Client: My target is an IclR family transcriptional regulator domain-containing protein from Paraburkholderia sediminicola, possibly just one domain of it.

Target: MELVVKEFGETASLHVRCGDRRVCVEVVDGTHSVRRVVPLGETLPIYAGESGRILLSGLIDQELQRQLDVAARNGIDCAALGRDVATAQHQGWIIGAGMRTPDVGSISIAIHGATRAVAALTVSGPLNRWTESAMKTALPRLLELIRPISVQFEKLAAE

Starting 65-residue minibinder: MEDESEDLFFYIADKLLEFAQRARKEFREQGEDFEEFLNDDDYQLYKRLRKFASTPEFKRWRRRR

Co-folded model of the target and the binder:
């Protein structure tokens, strides 16, 4: 993850699913004085933000529907959330601007275990620097770094 | 190159396993079974990570960290 921050300058974080929550299990701070701070061990509802959508994309059928029902009971727009999850299932990444935290841009990329997302690697920073255009420009290189890791996990699962 | 990808893979695998082991300890302290909490795909990944952590490759990588 240090390579990601060295190349892009923005904070990198790793998130996992635990029940109906998402947990931050690793953070490497961005190199700028003004930067996105992600607390190590931060625990949020699984539907929170881009990372939450990536983690939800690793659930199927009744498991996914149960989490969407939980989100609805907590006042979340489940039509929008469901569309974002479908996008994450289809392409393996989500870019957002101000979704969970105003003025924060975020790319979240799925890391697949056997066949489905088991973790989300997220690069986030101030939206006035980590703009939607900057994130879209960075995306091909981020995918080049991350996709081989999913391939290695798939190989591990096949053993 | 491939070494950078392999290093990142080991790093992420180590963090996933570290989290899982910590969560298992917390579940046990509450009288719960972490492995029963996992869905089938997460359970299989957890088993594979434990097996992978025993390999000479992973142990060599950890010593260099």
């Amino acid at each position: 993850m240090e390579l990601v921050v060295k190349e892009f300058g923005e904070t990198a974080s790793l998130h996992v699913r635990c029940g109906d929550r998402r947990v931050c299990v690793e953070v490497v701070d961005g190199t700028h004085s003004v930067r996105r701070v992600v607390p190590l061990g931060e625990t949020l509802p699984i539907y929170a933000g881009e990372s939450g959508r990536i983690l939800l994309s690793g659930l199927i059928d009744q498991e996914l529907q149960r989490q969407l029902d939980v989100a609805a009971r907590n006042g979340i727009d489940c039509a929008a959330l469901g569309r974002d999850v479908a996008t994450a299932q289809h392409q393996g990444w989500i870019i957002g601007a101000g979704m969970r935290t105003p003025d924060v841009g975020s790319i979240s990329i799925a890391i697949h275990g056997a066949t489905r997302a088991v973790a989300a690697l997220t690069v986030s920073g101030p939206l006035n620097r980590w703009t939607e255009s900057a994130m879209k420009t960075a995306l091909p290189r981020l995918l080049e770094l991350i996709r081989p890791i999913s391939v290695q996990f798939e190989k591990l699962a096949a053993e | 190159m491939e070494d950078e990808s392999e290093d990142l893979f080991f790093y992420i695998a180590d963090k996933l396993l570290e989290f899982a082991q910590r969560a298992r300890k917390e579940f046990r302290e509450q009288g719960e079974d972490f492995e029963e909490f996992l869905n089938d795909d997460d359970y299989q990944l957890y088993k594979r990570l434990r097996k992978f952590a025993s390999t000479p490759e992973f142990k060599r990588w950890r010593r260099r960290r």

What is the site like?

Consultant: Two binder helices and their connecting loop cover a largely hydrophobic surface, including the target's strand residues Val16, Val23 and Val118 and helical Ile149, Phe153 and Leu156. The target's Arg17, Glu26 and Arg116 add charges. Every structure and outcome here is computed, and none is measured.

Client: What does D41E do in the binder's second helix?

Consultant: It comes out ahead in the prediction and becomes the baseline. Asp41 offers a salt bridge to the target's Arg116. Glu41 keeps that, packs against the target's Ala114–Arg116 loop, and hydrogen-bonds to its backbone and to Thr115. Engaging this loop more fully probably helps.

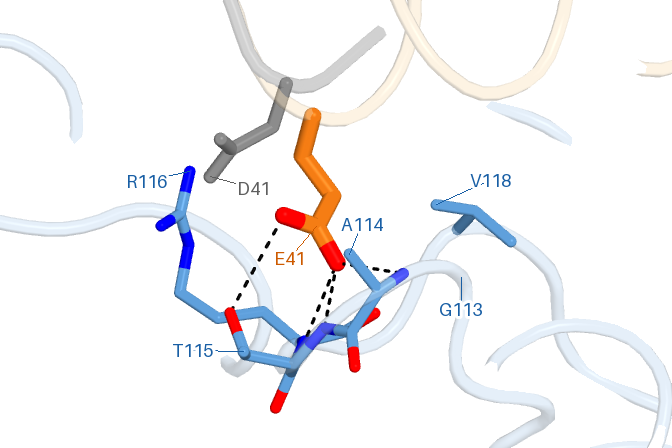
D41E beside the target's Ala114, Thr115 and Arg116, with the old side chain gray, the new one orange and target residues blue. Dashes in these pictures mark polar contacts in a single prediction; a bond that most other predictions lack is treated as absent in the text.

Client: And L8I, in the first helix?

Consultant: That is expected to be a much weaker binder. Leu8 rests on the target's Met1 and Ile149, whereas the Ile8 variant cannot be placed reliably. Isoleucine is equally large but branches nearer the backbone, so shape may matter here.

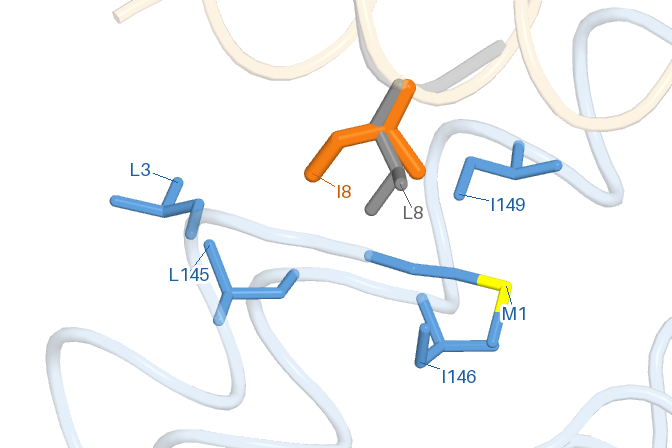
L8I near the target's Met1, Leu145 and Ile149.

Client: What about S5V/Q44N?

Consultant: The pair comes out far ahead in the prediction, and both swaps join the baseline. Ser5 and Val5 each touch the target's Pro148, whose nonpolar ring plausibly suits valine better. Neither Gln44 nor Asn44 holds a steady contact, though the binder's Asp40 gains a salt bridge to the target's Arg116. Neither swap can take sole credit.

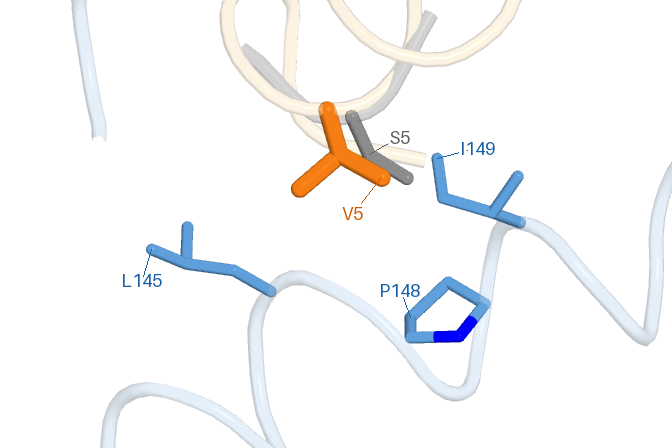
S5V with the target's Leu145, Pro148 and Ile149.

Client: How does F37L fare in the connecting loop?

Consultant: It falls behind in the prediction. Phe37 lies against the target's Cys18 and Gly19, while Leu37 has no lasting contact. The smaller side chain seems unable to hold that spot.

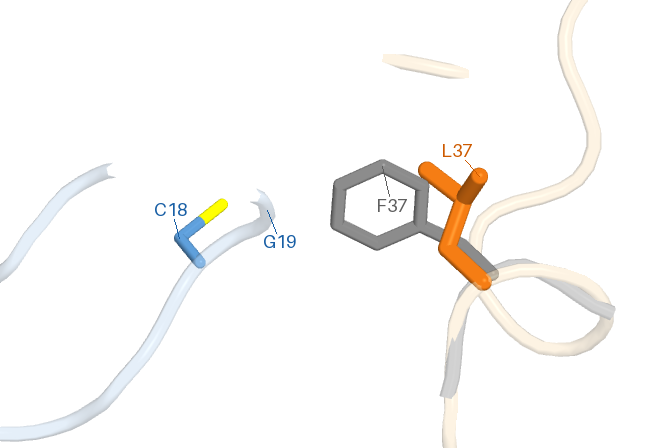
F37L by the target's Cys18 and Gly19.

Client: And D42Q, in the second helix?

Consultant: We expect a stronger binder, so this becomes the baseline. Asp42 forms a salt bridge with the target's Arg17. Gln42 instead hydrogen-bonds to both that arginine's side chain and its backbone, and packs on the target's Val118. The binder's Phe27 and Phe34 also reach the target's Cys18. The neutral amide's fit apparently outweighs the lost charge pair.

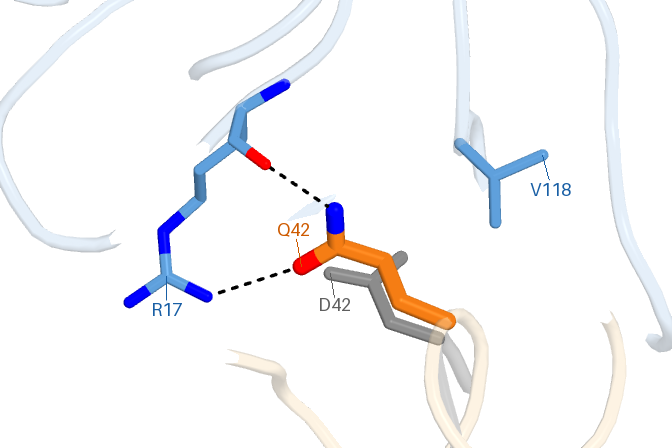
D42Q next to the target's Arg17 and Val118.

Client: What happens with Q42R?

Consultant: The prediction puts it far behind. Arg42 retains the backbone bond and the Val118 contact on the target, but replaces the side-chain bond to Arg17 with a close pairing of positive charges. Repulsion is the likely cost.

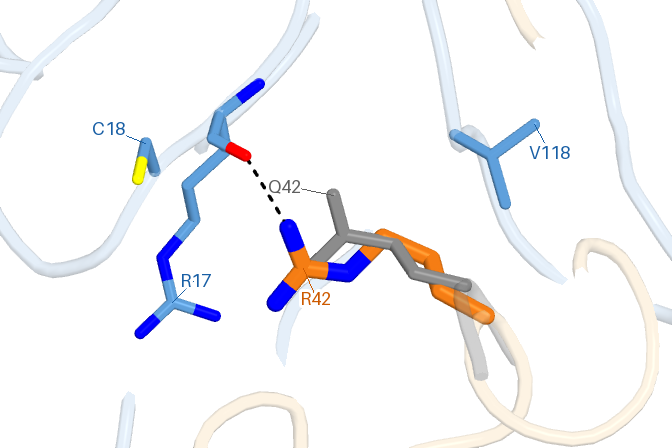
Q42R with the target's Arg17, Cys18 and Val118.

Client: How about L8Y/F27A/E41L/L45I?

Consultant: Expect a much weaker binder, with no dependable pose. In the baseline, Leu8 meets the target's Met1 and Ile149, Phe27 its Cys18, and Leu45 its Val118 and Phe153. Leucine also lacks the polar group that lets Glu41 bond to the target's loop. Any of these changes could contribute.

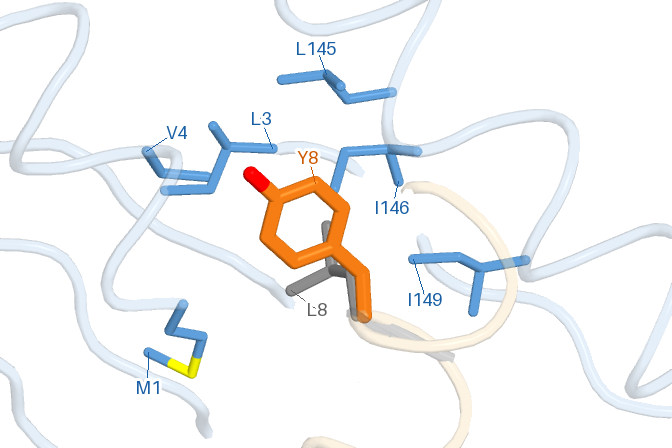
L8Y overlaid on the baseline pose, near the target's Met1, Val4 and Ile149.

Client: And M1V/L8F?

Consultant: This variant lands far behind in the prediction. The binder's first residue has no steady contact either way. Phe8 keeps leucine's partners and adds the target's Val4, Leu121 and Leu145, but the binder's Glu4 loses a salt bridge to the target's Arg141. The ring may disturb nearby packing, though its effect isn't isolated. Touching more residues need not mean fitting better.

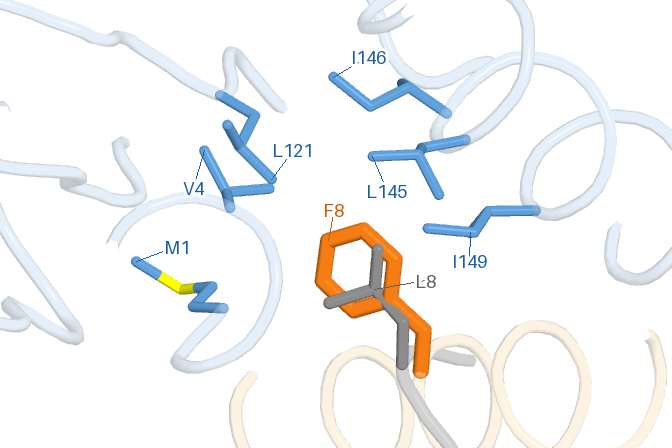
L8F among the target's Met1, Val4, Leu121, Leu145 and Ile149.

Client: What of F9M/L16Y, both in the first helix?

Consultant: It is expected to be a weaker binder. Met9 preserves phenylalanine's contacts with the target's Ile149, Gln152 and Phe153. Tyr16 gives up leucine's contact with Phe153 for the target's Val16 and Val118, while the binder's Phe27 and Phe34 leave the target's Cys18. That makes the bulky tyrosine the likelier suspect.

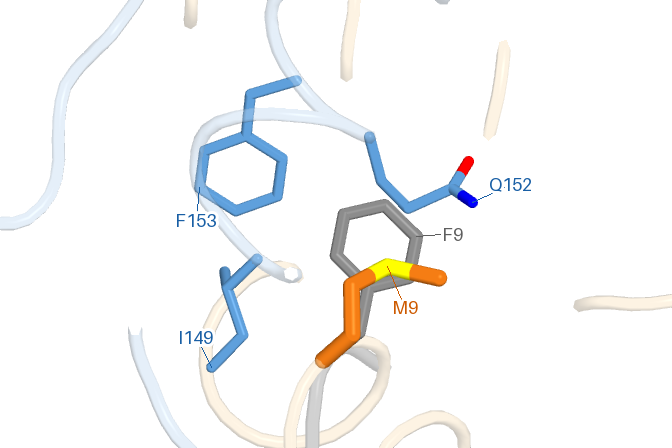
F9M against the target's Ile149, Gln152 and Phe153.

Client: What does R48A do?

Consultant: It comes out about level in the prediction, so the baseline stays. Arg48, in the second helix, touches the target's Leu156 and bonds to its Glu159 backbone. Ala48 keeps only the Leu156 contact, suggesting that bond adds little.

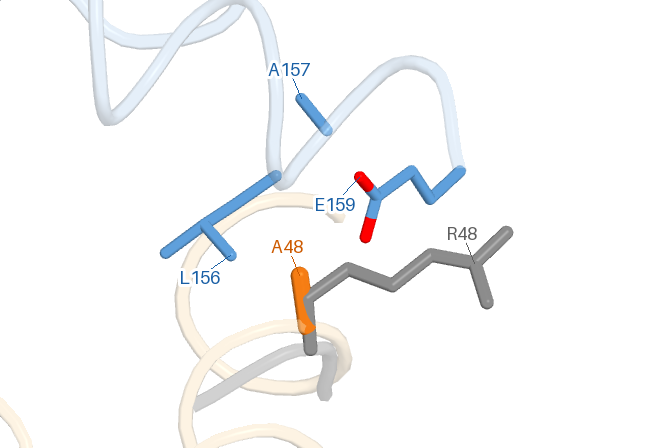
R48A near the target's Leu156, Ala157 and Glu159.

Client: And E41D/K51E/F52Y/A53S?

Consultant: Predicted binding is about unchanged, and none is kept. Asp41 now makes the same hydrogen bonds to the target's loop as Glu41, with less packing, so glutamate's length may not be essential in this setting. Tyr52 sits on the target's Leu156 as Phe52 does. Binder positions 51 and 53 have no steady partners before or after.

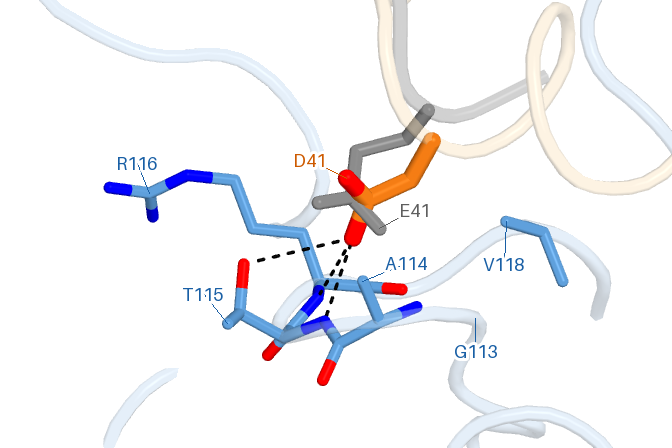
E41D beside the target's Ala114, Thr115 and Arg116.

Client: How does F9M/L16A/L38A/R65Y do?

Consultant: It comes out far behind, and the prediction finds no convincing placement. The baseline's Phe9 and Leu16 both pack on the target's Phe153, while Leu38 and Arg65 only graze the target. Shrinking Leu16 could leave a hydrophobic gap, but the swaps can't be separated.

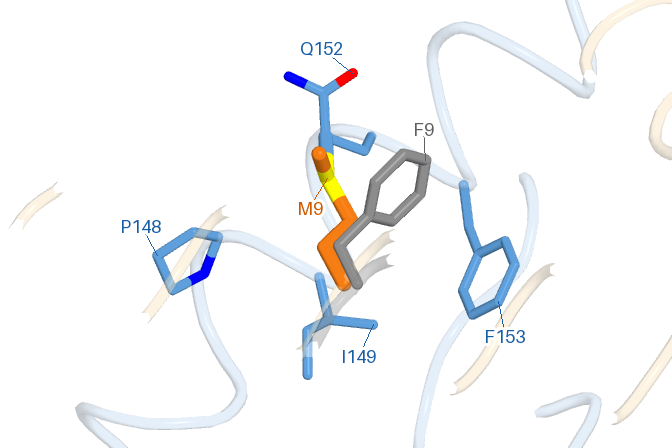
F9M with the target's Pro148, Ile149, Gln152 and Phe153.

Client: What about F19M?

Consultant: A much weaker binder is expected. Phe19, in the first helix, covers the target's strand residues Val16, Val23 and Val25. Met19 trades Val25 for Cys18, and the binder shifts, pulling its Glu4 off the target's Leu3 and Arg141. A broad, rigid ring probably seats the helix better than a flexible chain.

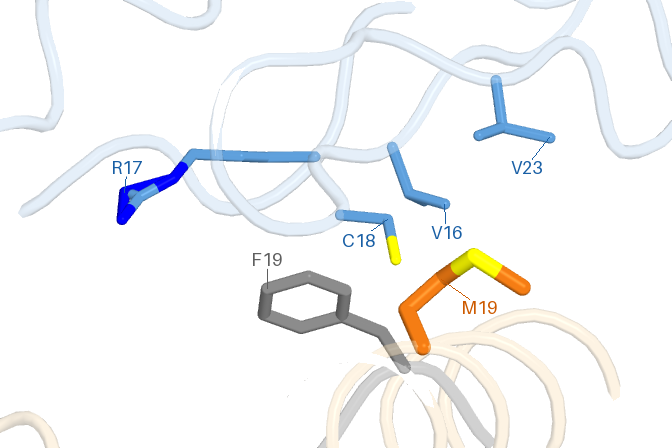
F19M near the target's Val16, Cys18 and Val23, with the old binder superimposed on the new pose.

Client: And A13G/F37M/L45V/R65A?

Consultant: The prediction leaves it far behind. Gly13 only brushes the target's Phe153, where Ala13 packs. Met37 and Val45 keep their predecessors' partners, Ala65 loses a marginal contact, and the binder's Gln42 loses its side-chain bond to the target's Arg17. These modest changes don't fully explain the drop. Glycine and valine may also destabilize the binder's helices.

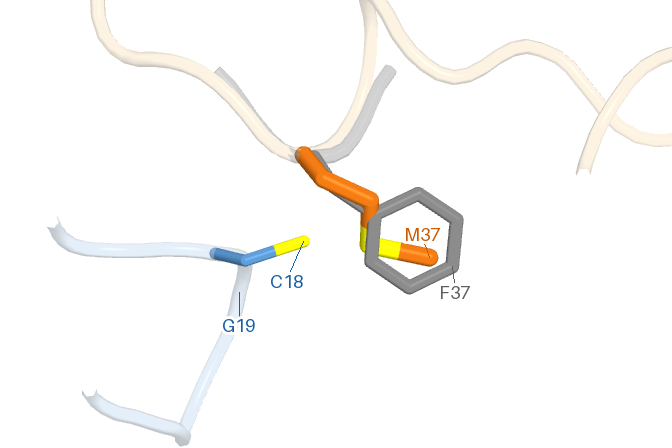
F37M by the target's Cys18 and Gly19.

Client: What does E4W do at the start of the first helix?

Consultant: It is roughly even in the prediction and isn't kept. Glu4 touches the target's Leu3 and pairs with Arg141, but sits near the like-charged Glu7. Trp4 drops both charge interactions and packs on the target's Leu3 and Leu145, while the binder's Val5 loses Leu145. Gains and losses may cancel.

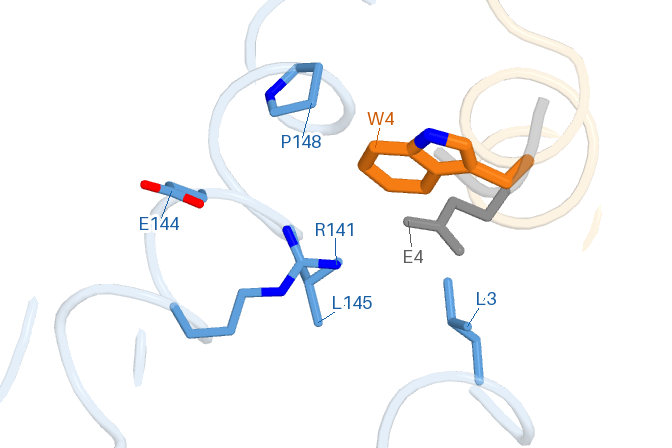
E4W near the target's Leu3, Arg141 and Leu145.

Client: How about D3P/V5I/F9M/R48K?

Consultant: This is expected to be a stronger binder, and all four swaps enter the baseline. Binder position 3 stays off the target. Ile5 keeps valine's contacts with the target's Leu145 and Pro148, and Met9 keeps phenylalanine's with Ile149, Gln152 and Phe153. Lys48 retains the target's Leu156 and the Glu159 backbone bond. The binder's Met1 also reaches the target's Pro148. Snugger packing is possible, but the contacts single out no cause.

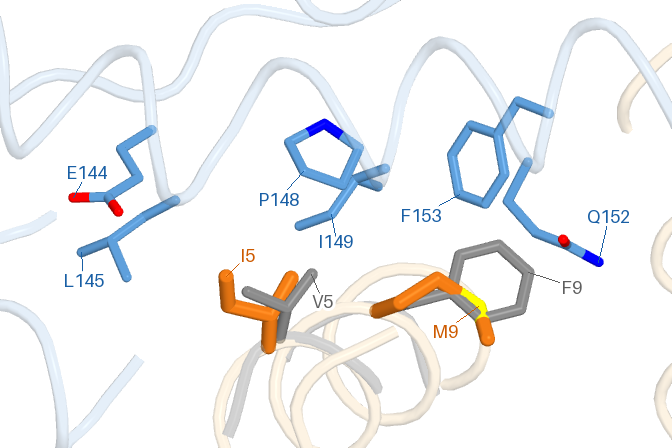
F9M and V5I along the target's Leu145, Pro148, Ile149 and Phe153.

Client: And M1S/N39Y?

Consultant: That pair finishes far behind in the prediction. The binder's Met1 packs on the target's Pro148, whereas Ser1 just skims Arg141. Tyr39, in the connecting loop, presses on the target's Arg17, which Asn39 only grazes. The binder's Met9 also loses the target's Phe153. Lost hydrophobic packing or crowding by tyrosine could be responsible.

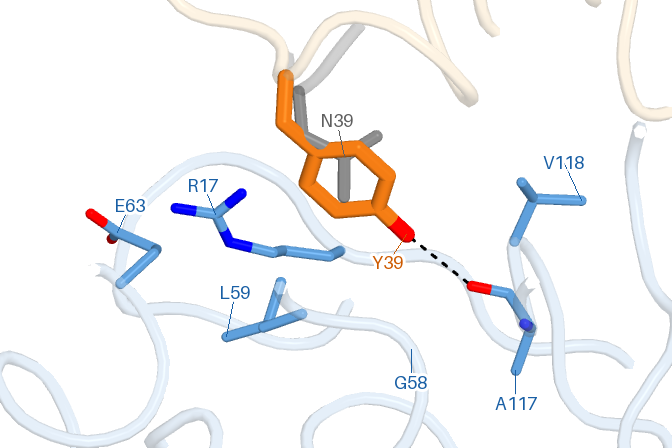
N39Y near the target's Arg17, Gly58, Leu59 and Glu63.

Client: What about E4P/I12K/Q42W/L45E?

Consultant: We expect a much weaker binder, and its position is uncertain. The baseline's Ile12 packs on the target's Leu14, Ile111 and Phe153, and Leu45 on its Val118 and Phe153, so burying charges there is probably costly. Tryptophan also removes the amide that bonds to the target's Arg17, and proline replaces the glutamate touching its Leu3. The blame can't be apportioned.

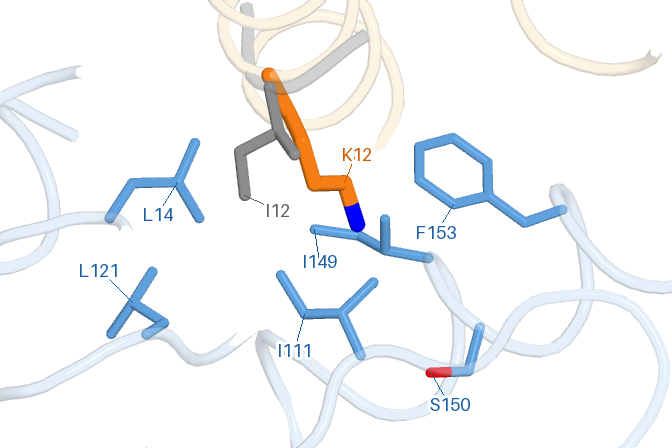
I12K overlaid on the baseline pose, among the target's Leu14, Ile111 and Phe153.

Client: Which design is best overall?

Consultant: The one carrying D3P/S5I/F9M/D41E/D42Q/Q44N/R48K relative to the start. It comes out far ahead of that design in the prediction, with a confidently modelled interface.

Final sequence: MEPEIEDLMFYIADKLLEFAQRARKEFREQGEDFEEFLNDEQYNLYKKLRKFASTPEFKRWRRRR

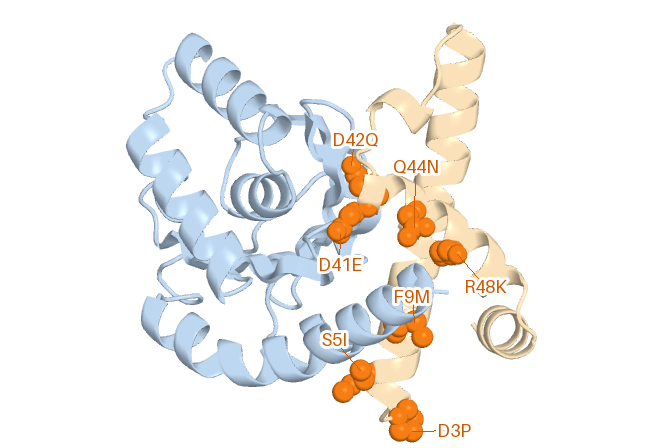
The final complex, with the target pale blue, the binder pale orange and side chains differing from the start as orange spheres.

Client: So what does this target want from a binder?

Consultant: The predictions favor well-fitted hydrophobic side chains. Single swaps support keeping the binder's Leu8 against the target's Met1 and Ile149, Phe19 over its strand valines, and Phe37 at its Cys18 and Gly19. Combined swaps, less decisively, favor the binder's Ile12, Ala13, Leu16 and Leu45 around the target's Phe153, methionine or phenylalanine at position 9, and valine or isoleucine at position 5, facing the target's Pro148.

At the polar edge, they favor an acidic residue at binder position 41, bonding to the target's Ala114–Arg116 loop, and glutamine at 42, bonding to its Arg17. Binder positions 4 and 48 look tolerant. Avoid a positive charge at 42, reshaping Leu8, shrinking Phe19 or Phe37 and, probably, putting charges into the hydrophobic face.